# Substitutions in a minibinder against a viral essential recombination function protein

Target, the viral essential recombination function protein: MSDKNDEKQPLDPLPMRYYRMLQNLPEMNWDSESKIMGRKGNVAFTNRYLSLPKLLNTIQPLARKEHFIFIQKTSVSEGIMTVDTVLLGEEGTEFPLGSFAVKIMDDPQAIGKNTTYARRYALYAALGICPNKDDDDDGAYSHYKANGINPQQAGQAPNIPQPTISKEQAEAFRDACHARGLNIRKVMKEATGRTIGKLGQITLKEYEQIVQYVNQYEPVAQQQGEAK

Starting 90-residue minibinder: GRRRRNRRVRLIIEVEDGDSGELEFYNFPFTADQLEYLQSFGIDLQLLPLVEIAVELAVDELDPGETMEYRIEDDEAPEPVYLEIEILDD

This is the structural model for those sequences.
């Protein structure tokens, strides 16, 4: 009994099979939405997105044609949910596509609610796709990273928002930078070590660091005569 | 009153199980600490960006002292989130 020629053909390497799957990936339209409803029941805003079930129902059949599947390994440790997205070939090969981490409440109900969210965004990142069509809502999700706090930095003692500077303090900072020829965004990044999107997000603690940084420089008027 | 992008805002959030939270802030977007605080009241992560958008809508439309109420719904979230947003004086 030797039917060696009929049993199996070698598979291409898993990354090549994945590349072919991506080349055959159809355009996917949104199937889910979030709404902000006003007092009169009017719709003030709609965000449309591609749900996890639709995403999986689209990509898994394509992956199976290439003899692999997507799996996601989730874990929660110290308030961080991590989703590792991995290709698993039928030959037993694994190929990692990366991790997505998000800070969550360490409580069973919160974990259950937010698993779909974390898996969906992990797949968006792994596949390199935009979660929605309507232009803007990526800005809201970029918020987690743009505020200079990595979700993997678990264990921050206070969950309560830190006090931030006043409008008057923000204006004083802006004026001090202009008087010295300093770039405001560069000063904030160098003095605090994080990217701050708006002046009103500067904490009082960070403001002390910023003031020390700015005071290392003399106003241009003192260096070059009068400035207006 | 005049409308400005950098305004003080009082945000009251209520989830259907009766938990509520209040947050005062000067600017957008929310910091990661502010987002974590909001999550402590049971708000799903997918709704947090909608809370920010609701605040932006209110800031764009309201004068100081005025209040707006919103309800946020999502196809994948089982519970809506109720917001009351007040624009505070500078």
């Amino acid at each position: 009994m030797s039917d060696k020629n009929d049993e199996k053909q070698p598979l291409d390497p898993l990354p090549m099979r994945y590349y072919r799957m991506l080349q055959n990936l159809p355009e996917m339209n949104w199937d889910s939405e979030s709404k902000i409803m006003g007092r009169k029941g009017n719709v003030a805003f709609t965000n449309r997105y591609l749900s996890l079930p639709k995403l999986l129902n689209t990509i898994q059949p394509l992956a199976r044609k290439e003899h692999f599947i997507f799996i996601q390994k989730t874990s929660v440790s110290e308030g961080i949910m991590t989703v590792d997205t991995v290709l698993l070939g039928e030959e037993g090969t694994e190929f990692p596509l990366g991790s997505f981490a998000v800070k969550i409440m360490d409580d069973p109900q919160a974990i259950g609610k937010n698993t779909t969210y974390a898996r969906r965004y992990a797949l968006y990142a792994a596949l390199g796709i935009c979660p929605n069509k309507d232009d803007d809502d990526d800005g809201a999700y970029s918020h987690y990273k743009a505020n200079g706090i990595n979700p993997q930095q678990a264990g921050q003692a206070p969950n309560i928002p830190q006090p931030t500077i006043s409008k008057e303090q923000a204006e004083a900072f802006r004026d001090a930078c202009h008087a010295r020829g300093l770039n405001i965004r560069k000063v904030m990044k160098e003095a605090t070590g994080r990217t701050i999107g708006k002046l009103g997000q500067i904490t009082l603690k960070e403001y002390e660091q910023i003031v020390q940084y700015v005071n290392q420089y003399e106003p241009v008027a003192q260096q070059q005569g009068e400035a207006k | 009153g005049r409308r400005r992008r950098n305004r003080r805002v009082r945000l009251i959030i209520e989830v259907e199980d009766g938990d509520s939270g209040e947050l005062e802030f000067y600017n957008f977007p929310f910091t990661a600490d502010q987002l974590e605080y909001l999550q402590s009241f049971g708000i799903d992560l997918q709704l947090l960006p909608l809370v920010e958008i609701a605040v932006e809508l209110a800031v764009d439309e309201l004068d100081p002292g005025e209040t707006m109420e919103y309800r946020i719904e999502d196809d994948e979230a089982p519970e809506p989130v109720y917001l009351e947003i007040e624009i505070l004086d500078d």

All structures and effects on binding described here were computed, not measured.

## Step 1: L45->T/L57->T/R71->Y

Binder L45 lay against target V102, N114 and Y117, L57 touched target A44, and R71 packed on target M37 while pairing with its backbone. Together, the substitutions were expected to reduce affinity, so the starting design remained the incumbent. In a shifted pose, T45 only hydrogen-bonded to target N114, T57 had no steady contact, and Y71 kept just the backbone pairing. Lost nonpolar packing was the likely cost.

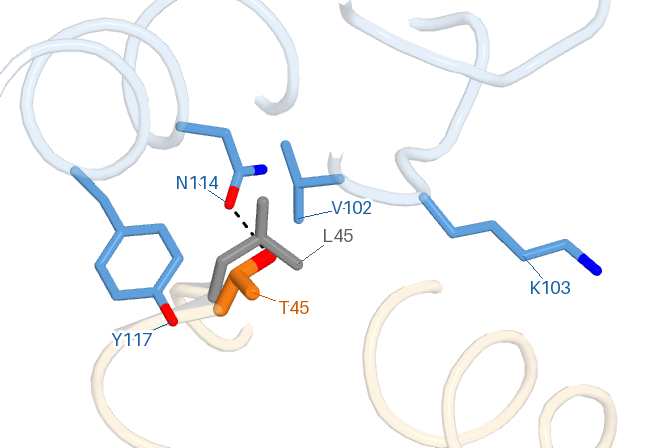
L45->T (old side chain gray, new orange) with target V102, K103, N114 and Y117 (blue), the old binder overlaid on the new pose. Throughout, dashed lines are the polar contacts of just the one model drawn; some don't hold up in repeat predictions, and the text doesn't count them.

## Step 2: E36->D/Y70->L

Binder E36 formed a salt bridge with target K103, and Y70 rested on target I36. Predicted affinity hardly moved, and the incumbent stayed. D36 kept the bridge and L70 the packing, probably because each preserved the relevant chemistry.

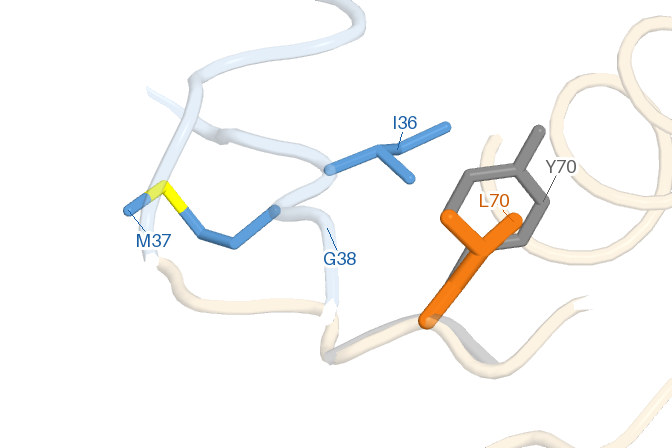
Y70->L with target I36, M37 and G38, the old binder overlaid on the new pose.

## Step 3: F30->L/Q46->S

The backbone of binder F30 bonded to target N147, while Q46 lay on target Y117 and hydrogen-bonded to R120. This pair was expected to leave affinity about unchanged and was not kept. Both bonds disappeared, though S46 still touched target Y117. New contacts from binder E76 to target Y49 and R120 may have compensated.

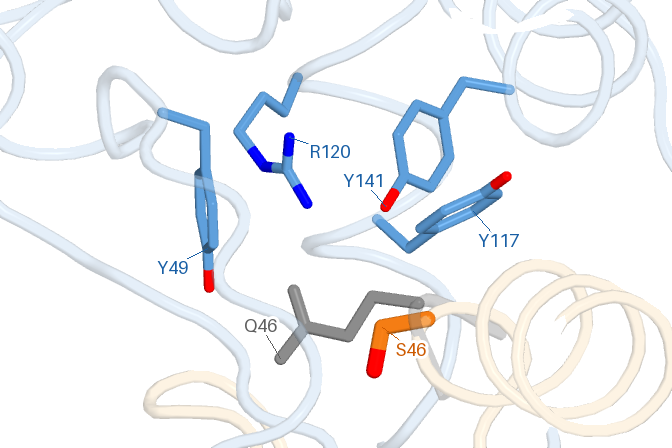
Q46->S with target Y49, Y117, R120 and Y141.

## Step 4: R3->K/P29->D/A77->Y

Of these binder loop residues, only P29 had a steady partner, target N147. The combination was expected to enhance affinity and became the incumbent.

K3 and D29 made no lasting contact, but Y77 hydrogen-bonded to the backbone of target Y117. As the pose shifted, binder Q46 gained hydrogen bonds to target S34 and Y144 and packed against Y49. The tyrosine's reach and the better-seated glutamine plausibly helped, though no substitution was tested alone.

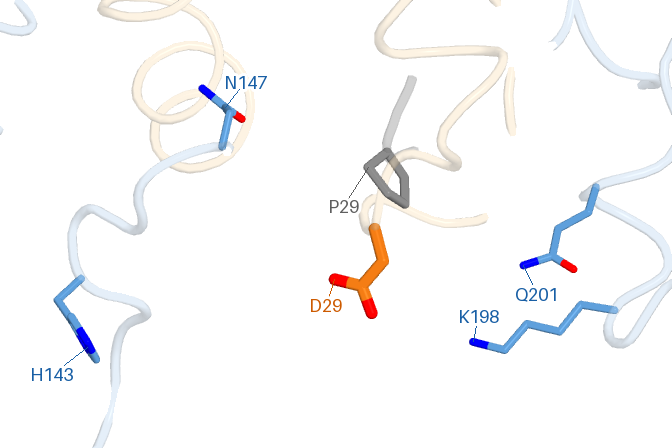
P29->D with target H143, N147, K198 and Q201.

## Step 5: Q46->R/D75->R

Binder Q46 now bonded to target S34, R120 and Y144 and lay against Y49 and Y117. D75 touched target S32 and bonded to the backbone of E33. A large reduction in affinity was expected, and the pair was discarded. R46 retained only target Y117, and R75 merely grazed target D31 and E33. Arginine's side chain cannot accept hydrogen bonds as glutamine's does, and its charge may have been unwelcome beside target R120.

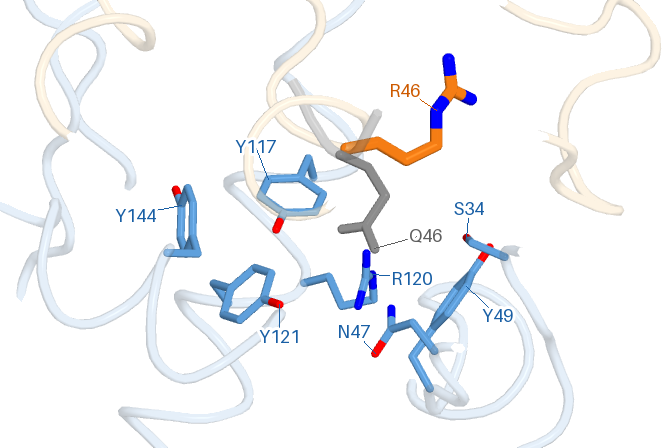
Q46->R with target S34, Y49, Y117, R120 and Y144.

## Step 6: T31->S/D44->G/L50->F

Binder T31 had no steady partner, D44 touched target K113, and L50 sat against target S34, I36, F45 and Y144. With affinity expected to stay similar, the incumbent held. S31 remained free, G44 brushed target K113 and its neighbors, and F50 covered much the same patch, exchanging target Y144 for N47. The site seemed to accommodate a larger hydrophobe, although new contacts from binder N27 to target T164 and I165 could have masked a cost.

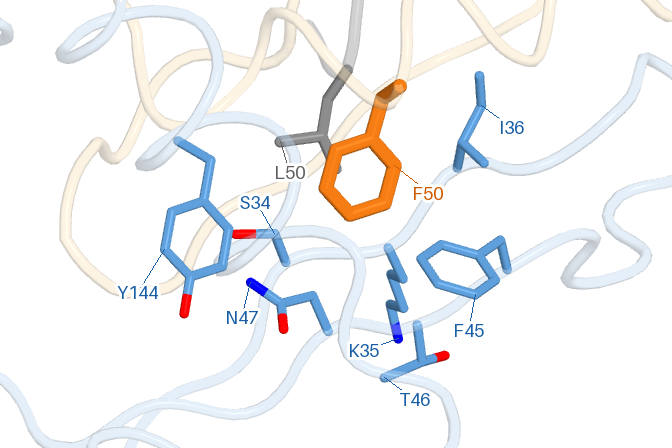
L50->F with target S34, I36, F45, N47 and Y144.

## Step 7: Y26->S/Q46->L

Binder Y26 lacked steady contacts, whereas Q46 held its polar network around target S34 and R120. These substitutions were expected to reduce affinity sharply and were dropped. S26 stayed unengaged, L46 touched only target Y117, and binder E69 lost its salt bridge to target R39. Leucine's lack of a polar side chain offered the simplest explanation.

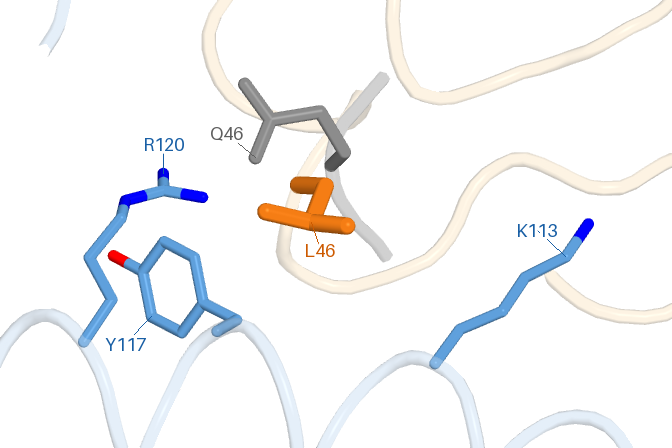
Q46->L with target K113, Y117 and R120, the old binder overlaid on the new pose.

## Step 8: Q46->L/D60->E

The same substitution at binder Q46 was paired with one at D60, which only skimmed target Y141. Expected affinity again fell steeply, leaving the incumbent in place. L46 scarcely reached target Y117 and R120, and E60 had no steady partner. Two large losses with different companions pointed to the leucine as the likely cause.

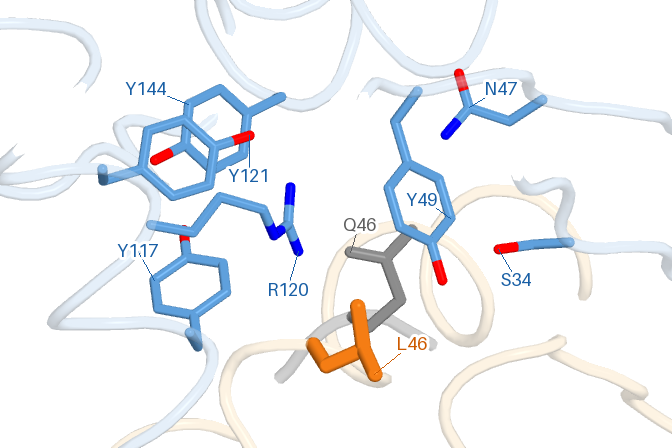
Q46->L with target S34, Y49, Y117, R120 and Y144.

## Step 9: Q46->V/I72->E/D75->L

Along with binder Q46 and its network, this step replaced I72, lightly touching target K35 and I36, and D75, bonded to target E33. The variant was expected to lose much of its affinity and was rejected. It could not be placed reliably on the target, so its contacts were unknown. Removing polar groups at 46 and 75 while adding a charge near target I36 could all have contributed.

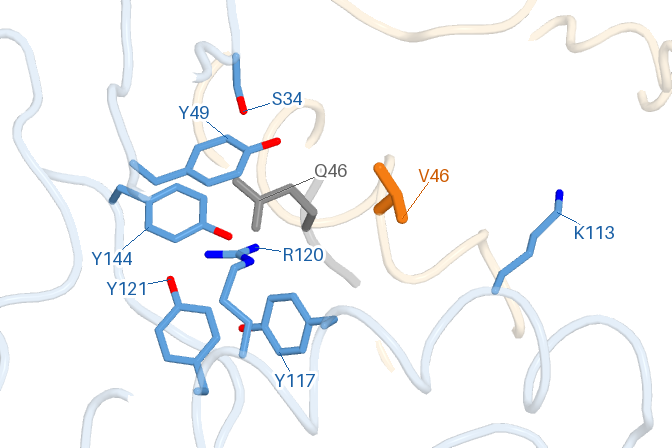
Q46->V with target S34, Y49, Y117, R120 and Y144, the variant overlaid on the incumbent's pose.

## Step 10: Y37->I/I53->W/A54->Y

Binder Y37 had no steady contact, I53 packed against target I36, F45 and Y144, and A54 met target I36. The prediction was a severe drop in affinity, so nothing was carried forward. No trustworthy binding arrangement emerged. Two large aromatics on adjacent helix positions may have overcrowded the surface around target I36.

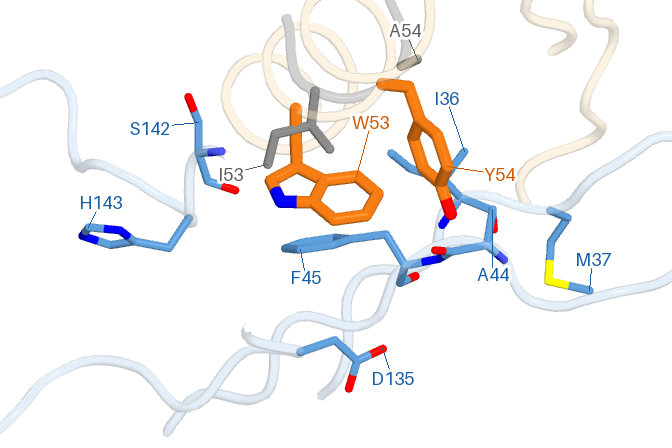
I53->W/A54->Y with target I36, M37, A44 and F45, the variant overlaid on the incumbent's pose.

## Step 11: F25->L/D74->W

Binder F25 had no regular partner, while D74, on the third strand, hydrogen-bonded to target S34 and Y49. The changes were expected to reduce affinity and were set aside. L25 grazed target L204, W74 only leaned on target S34, and binder Q46 lost its bonds to target S34 and R120. Replacing a small acceptor with a bulky ring probably disturbed this shared polar site.

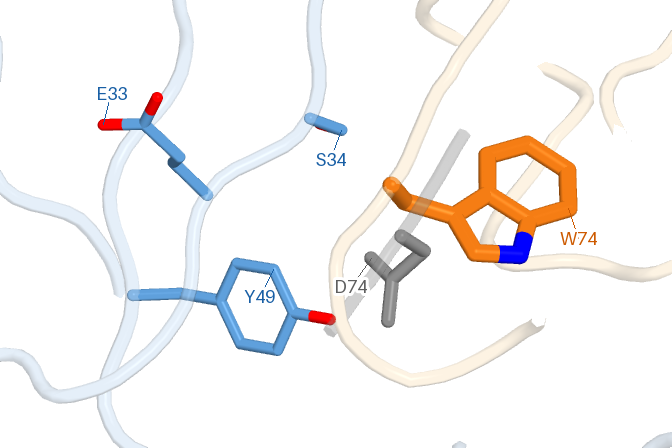
D74->W with target E33, S34 and Y49.

## Step 12: F25->I/L45->N/L57->D

Binder F25 was unengaged, L45 nestled among target V102, N114, Y117 and N147, and L57 touched target A44 and Y141. Affinity was expected to decline, and the incumbent remained. I25 found no partner. N45 bonded to target N114 and kept Y117 but lost V102, while D57 traded its packing for a bond to target N42. As in step 1, new hydrogen bonds apparently did not repay lost leucine packing, though positions 45 and 57 were never changed separately.

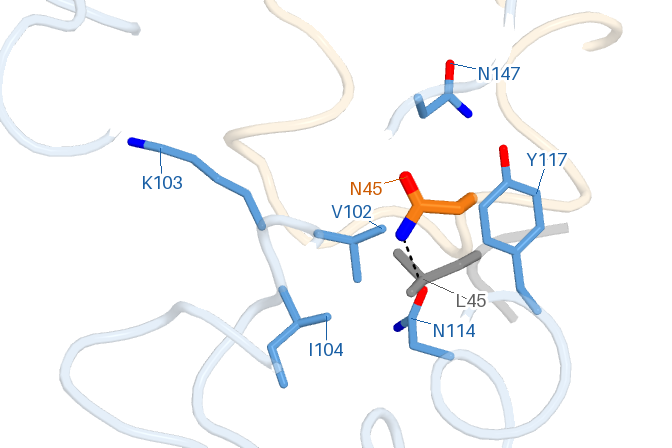
L45->N with target V102, N114, Y117 and N147.

## Step 13: R4->I/R8->G/R71->T

Binder R4 brushed target S142, R8 had no steady contact, and R71 met target M37 through both backbone and side chain. Little change in affinity was expected, and the variant was not adopted. I4 and G8 made no lasting contacts, while T71 kept the backbone pairing. That pairing seemed to matter more than the side chain, which also made Y71 a less likely cause of the loss in step 1.

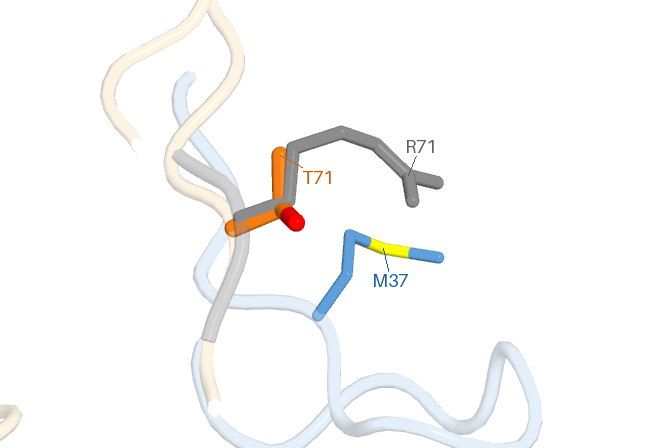
R71->T with target M37.

## Step 14: R8->D/D60->E

Binder R8 lay outside the steady interface, and D60 at its edge by target Y141. Expected affinity was essentially level, so the incumbent stayed. Neither new residue engaged the target consistently. This apparent tolerance of E60 strengthened the case against L46 in step 8.

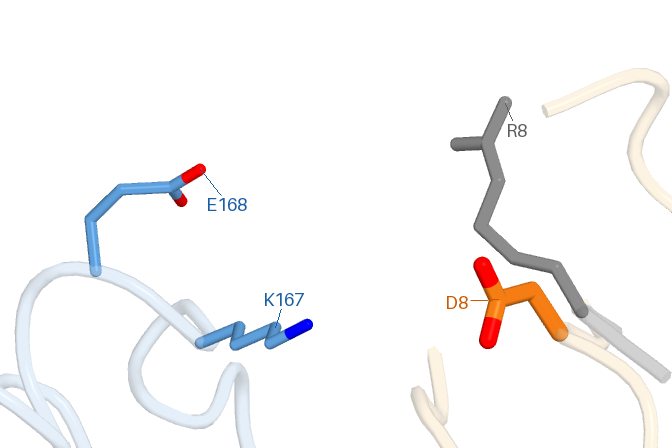
R8->D with target K167 and E168.

## Step 15: L50->I/E61->Y

Binder L50 contacted target S34, I36, F45 and Y144, while E61 only just reached target Y141. The pair was expected to reduce affinity and was not retained. I50 kept only target S34 and I36, Y61 had no steady contact, and binder Q46 lost its bond to target S34. Since phenylalanine had been tolerated at 50, isoleucine's branching near the helix backbone may have been the problem.

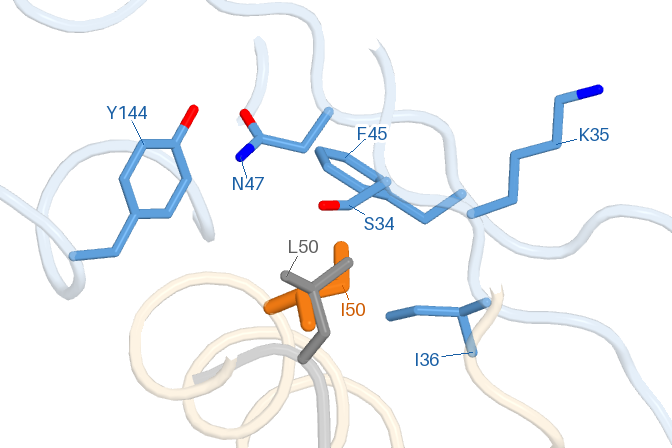
L50->I with target S34, I36, F45 and Y144.

## Step 16: R8->M/Q46->S

Binder R8 had no steady partner, and Q46 bridged target S34, R120 and Y144. Lower affinity was expected, and the incumbent stood. M8 remained free, and S46 touched only target Y117. Serine had been tolerated in step 3, before Q46 acquired its wider network, so the shorter side chain probably now had more to lose.

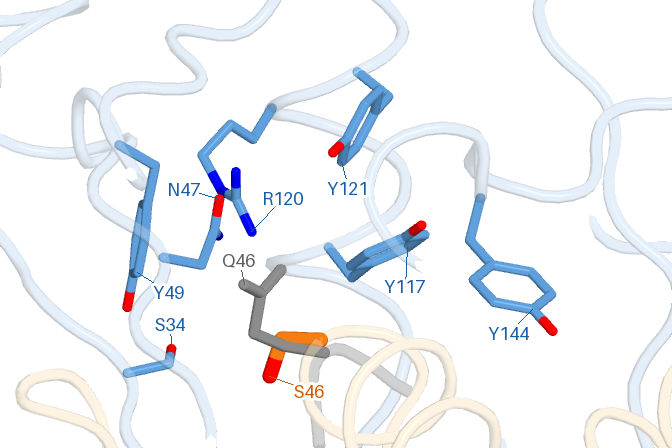
Q46->S with target S34, Y49, Y117, R120 and Y144.

## Step 17: D33->S/I53->S/E73->V

Binder D33 skimmed target N159, I53 lay on target I36, F45 and Y144, and E73 paired with the backbone of target K35. These substitutions were expected to reduce affinity and were dropped. S33 had no steady contact and V73 preserved the pairing, but S53 retained only target F45. Thinner hydrophobic packing was the likeliest reason, accompanied by lost contacts at binder Q46.

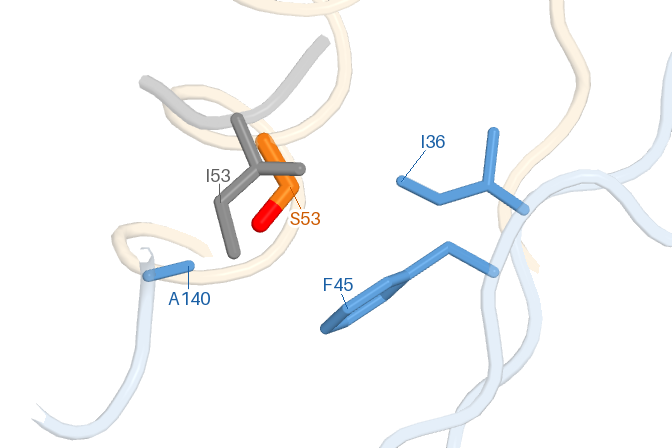
I53->S with target I36, F45 and A140, the old binder overlaid on the new pose.

## Step 18: Y37->V/D44->P

Binder Y37, in the first helix, had no steady partner, and D44, just before the second, touched target K113. The pair was expected to enhance affinity and became the incumbent.

V37 stayed unengaged, and P44 only brushed target K113 and N114. In the shifted pose, binder E52 formed a salt bridge with target K145 and Y77 bonded to the backbone of target K113, while Q46 lost its backbone bond to target Y144. Proline may have stiffened the approach to the helix, but the new residues' own contacts did not explain the gain.

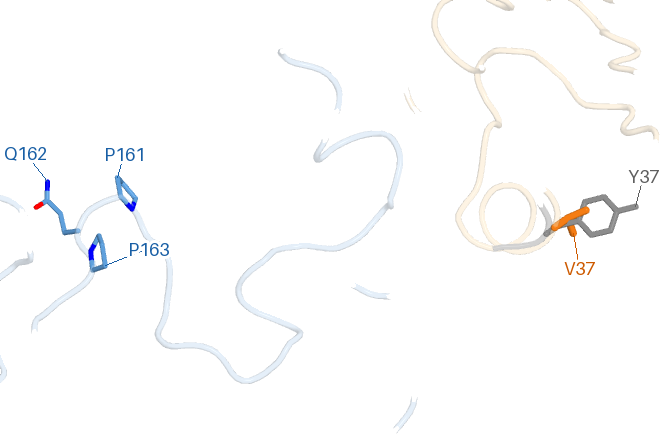
Y37->V with target P161, Q162 and P163.

## The resulting design

The best design carried R3->K/P29->D/Y37->V/D44->P/A77->Y. Its interface was confidently modelled, and it was expected to bind more tightly than the starting design.

Final sequence: GRKRRNRRVRLIIEVEDGDSGELEFYNFDFTADQLEVLQSFGIPLQLLPLVEIAVELAVDELDPGETMEYRIEDDEYPEPVYLEIEILDD

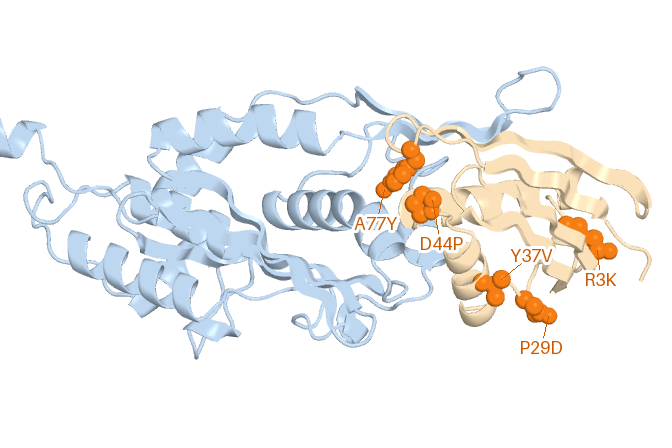
The final complex, with the target pale blue, the binder pale orange and side chains differing from the start as orange spheres.

## What the predictions favored

On the binder's second helix, the predictions favored glutamine at 46, long and polar enough to bond to target S34 and R120 between Y49 and Y117. Once that network had formed, every variant replacing it had lower expected affinity. Around it, they favored hydrophobes: leucine at 45 against target V102 and Y117, leucine or phenylalanine at 50 and isoleucine at 53 over the target I36/F45 patch, and a small alanine at 54.

On the third strand, they favored backbone pairing from binder 71, 73 and 75 to target M37, K35 and E33, with some side-chain freedom at 71. Aspartate was favored at 74, for target S34 and Y49, and at 75, although that position changed only alongside 46. Binder E52 and E69 supplied salt bridges to target K145 and R39. Tyrosine at 77 and proline at 44 belonged to the improved designs, without individual proof of benefit.

The changes to avoid, judging mostly from combined substitutions, were polar residues at 45, 53 and 57, isoleucine at 50, large aromatics at 53 and 54 together or at 74, and above all charged or nonpolar replacements for the binder's Q46.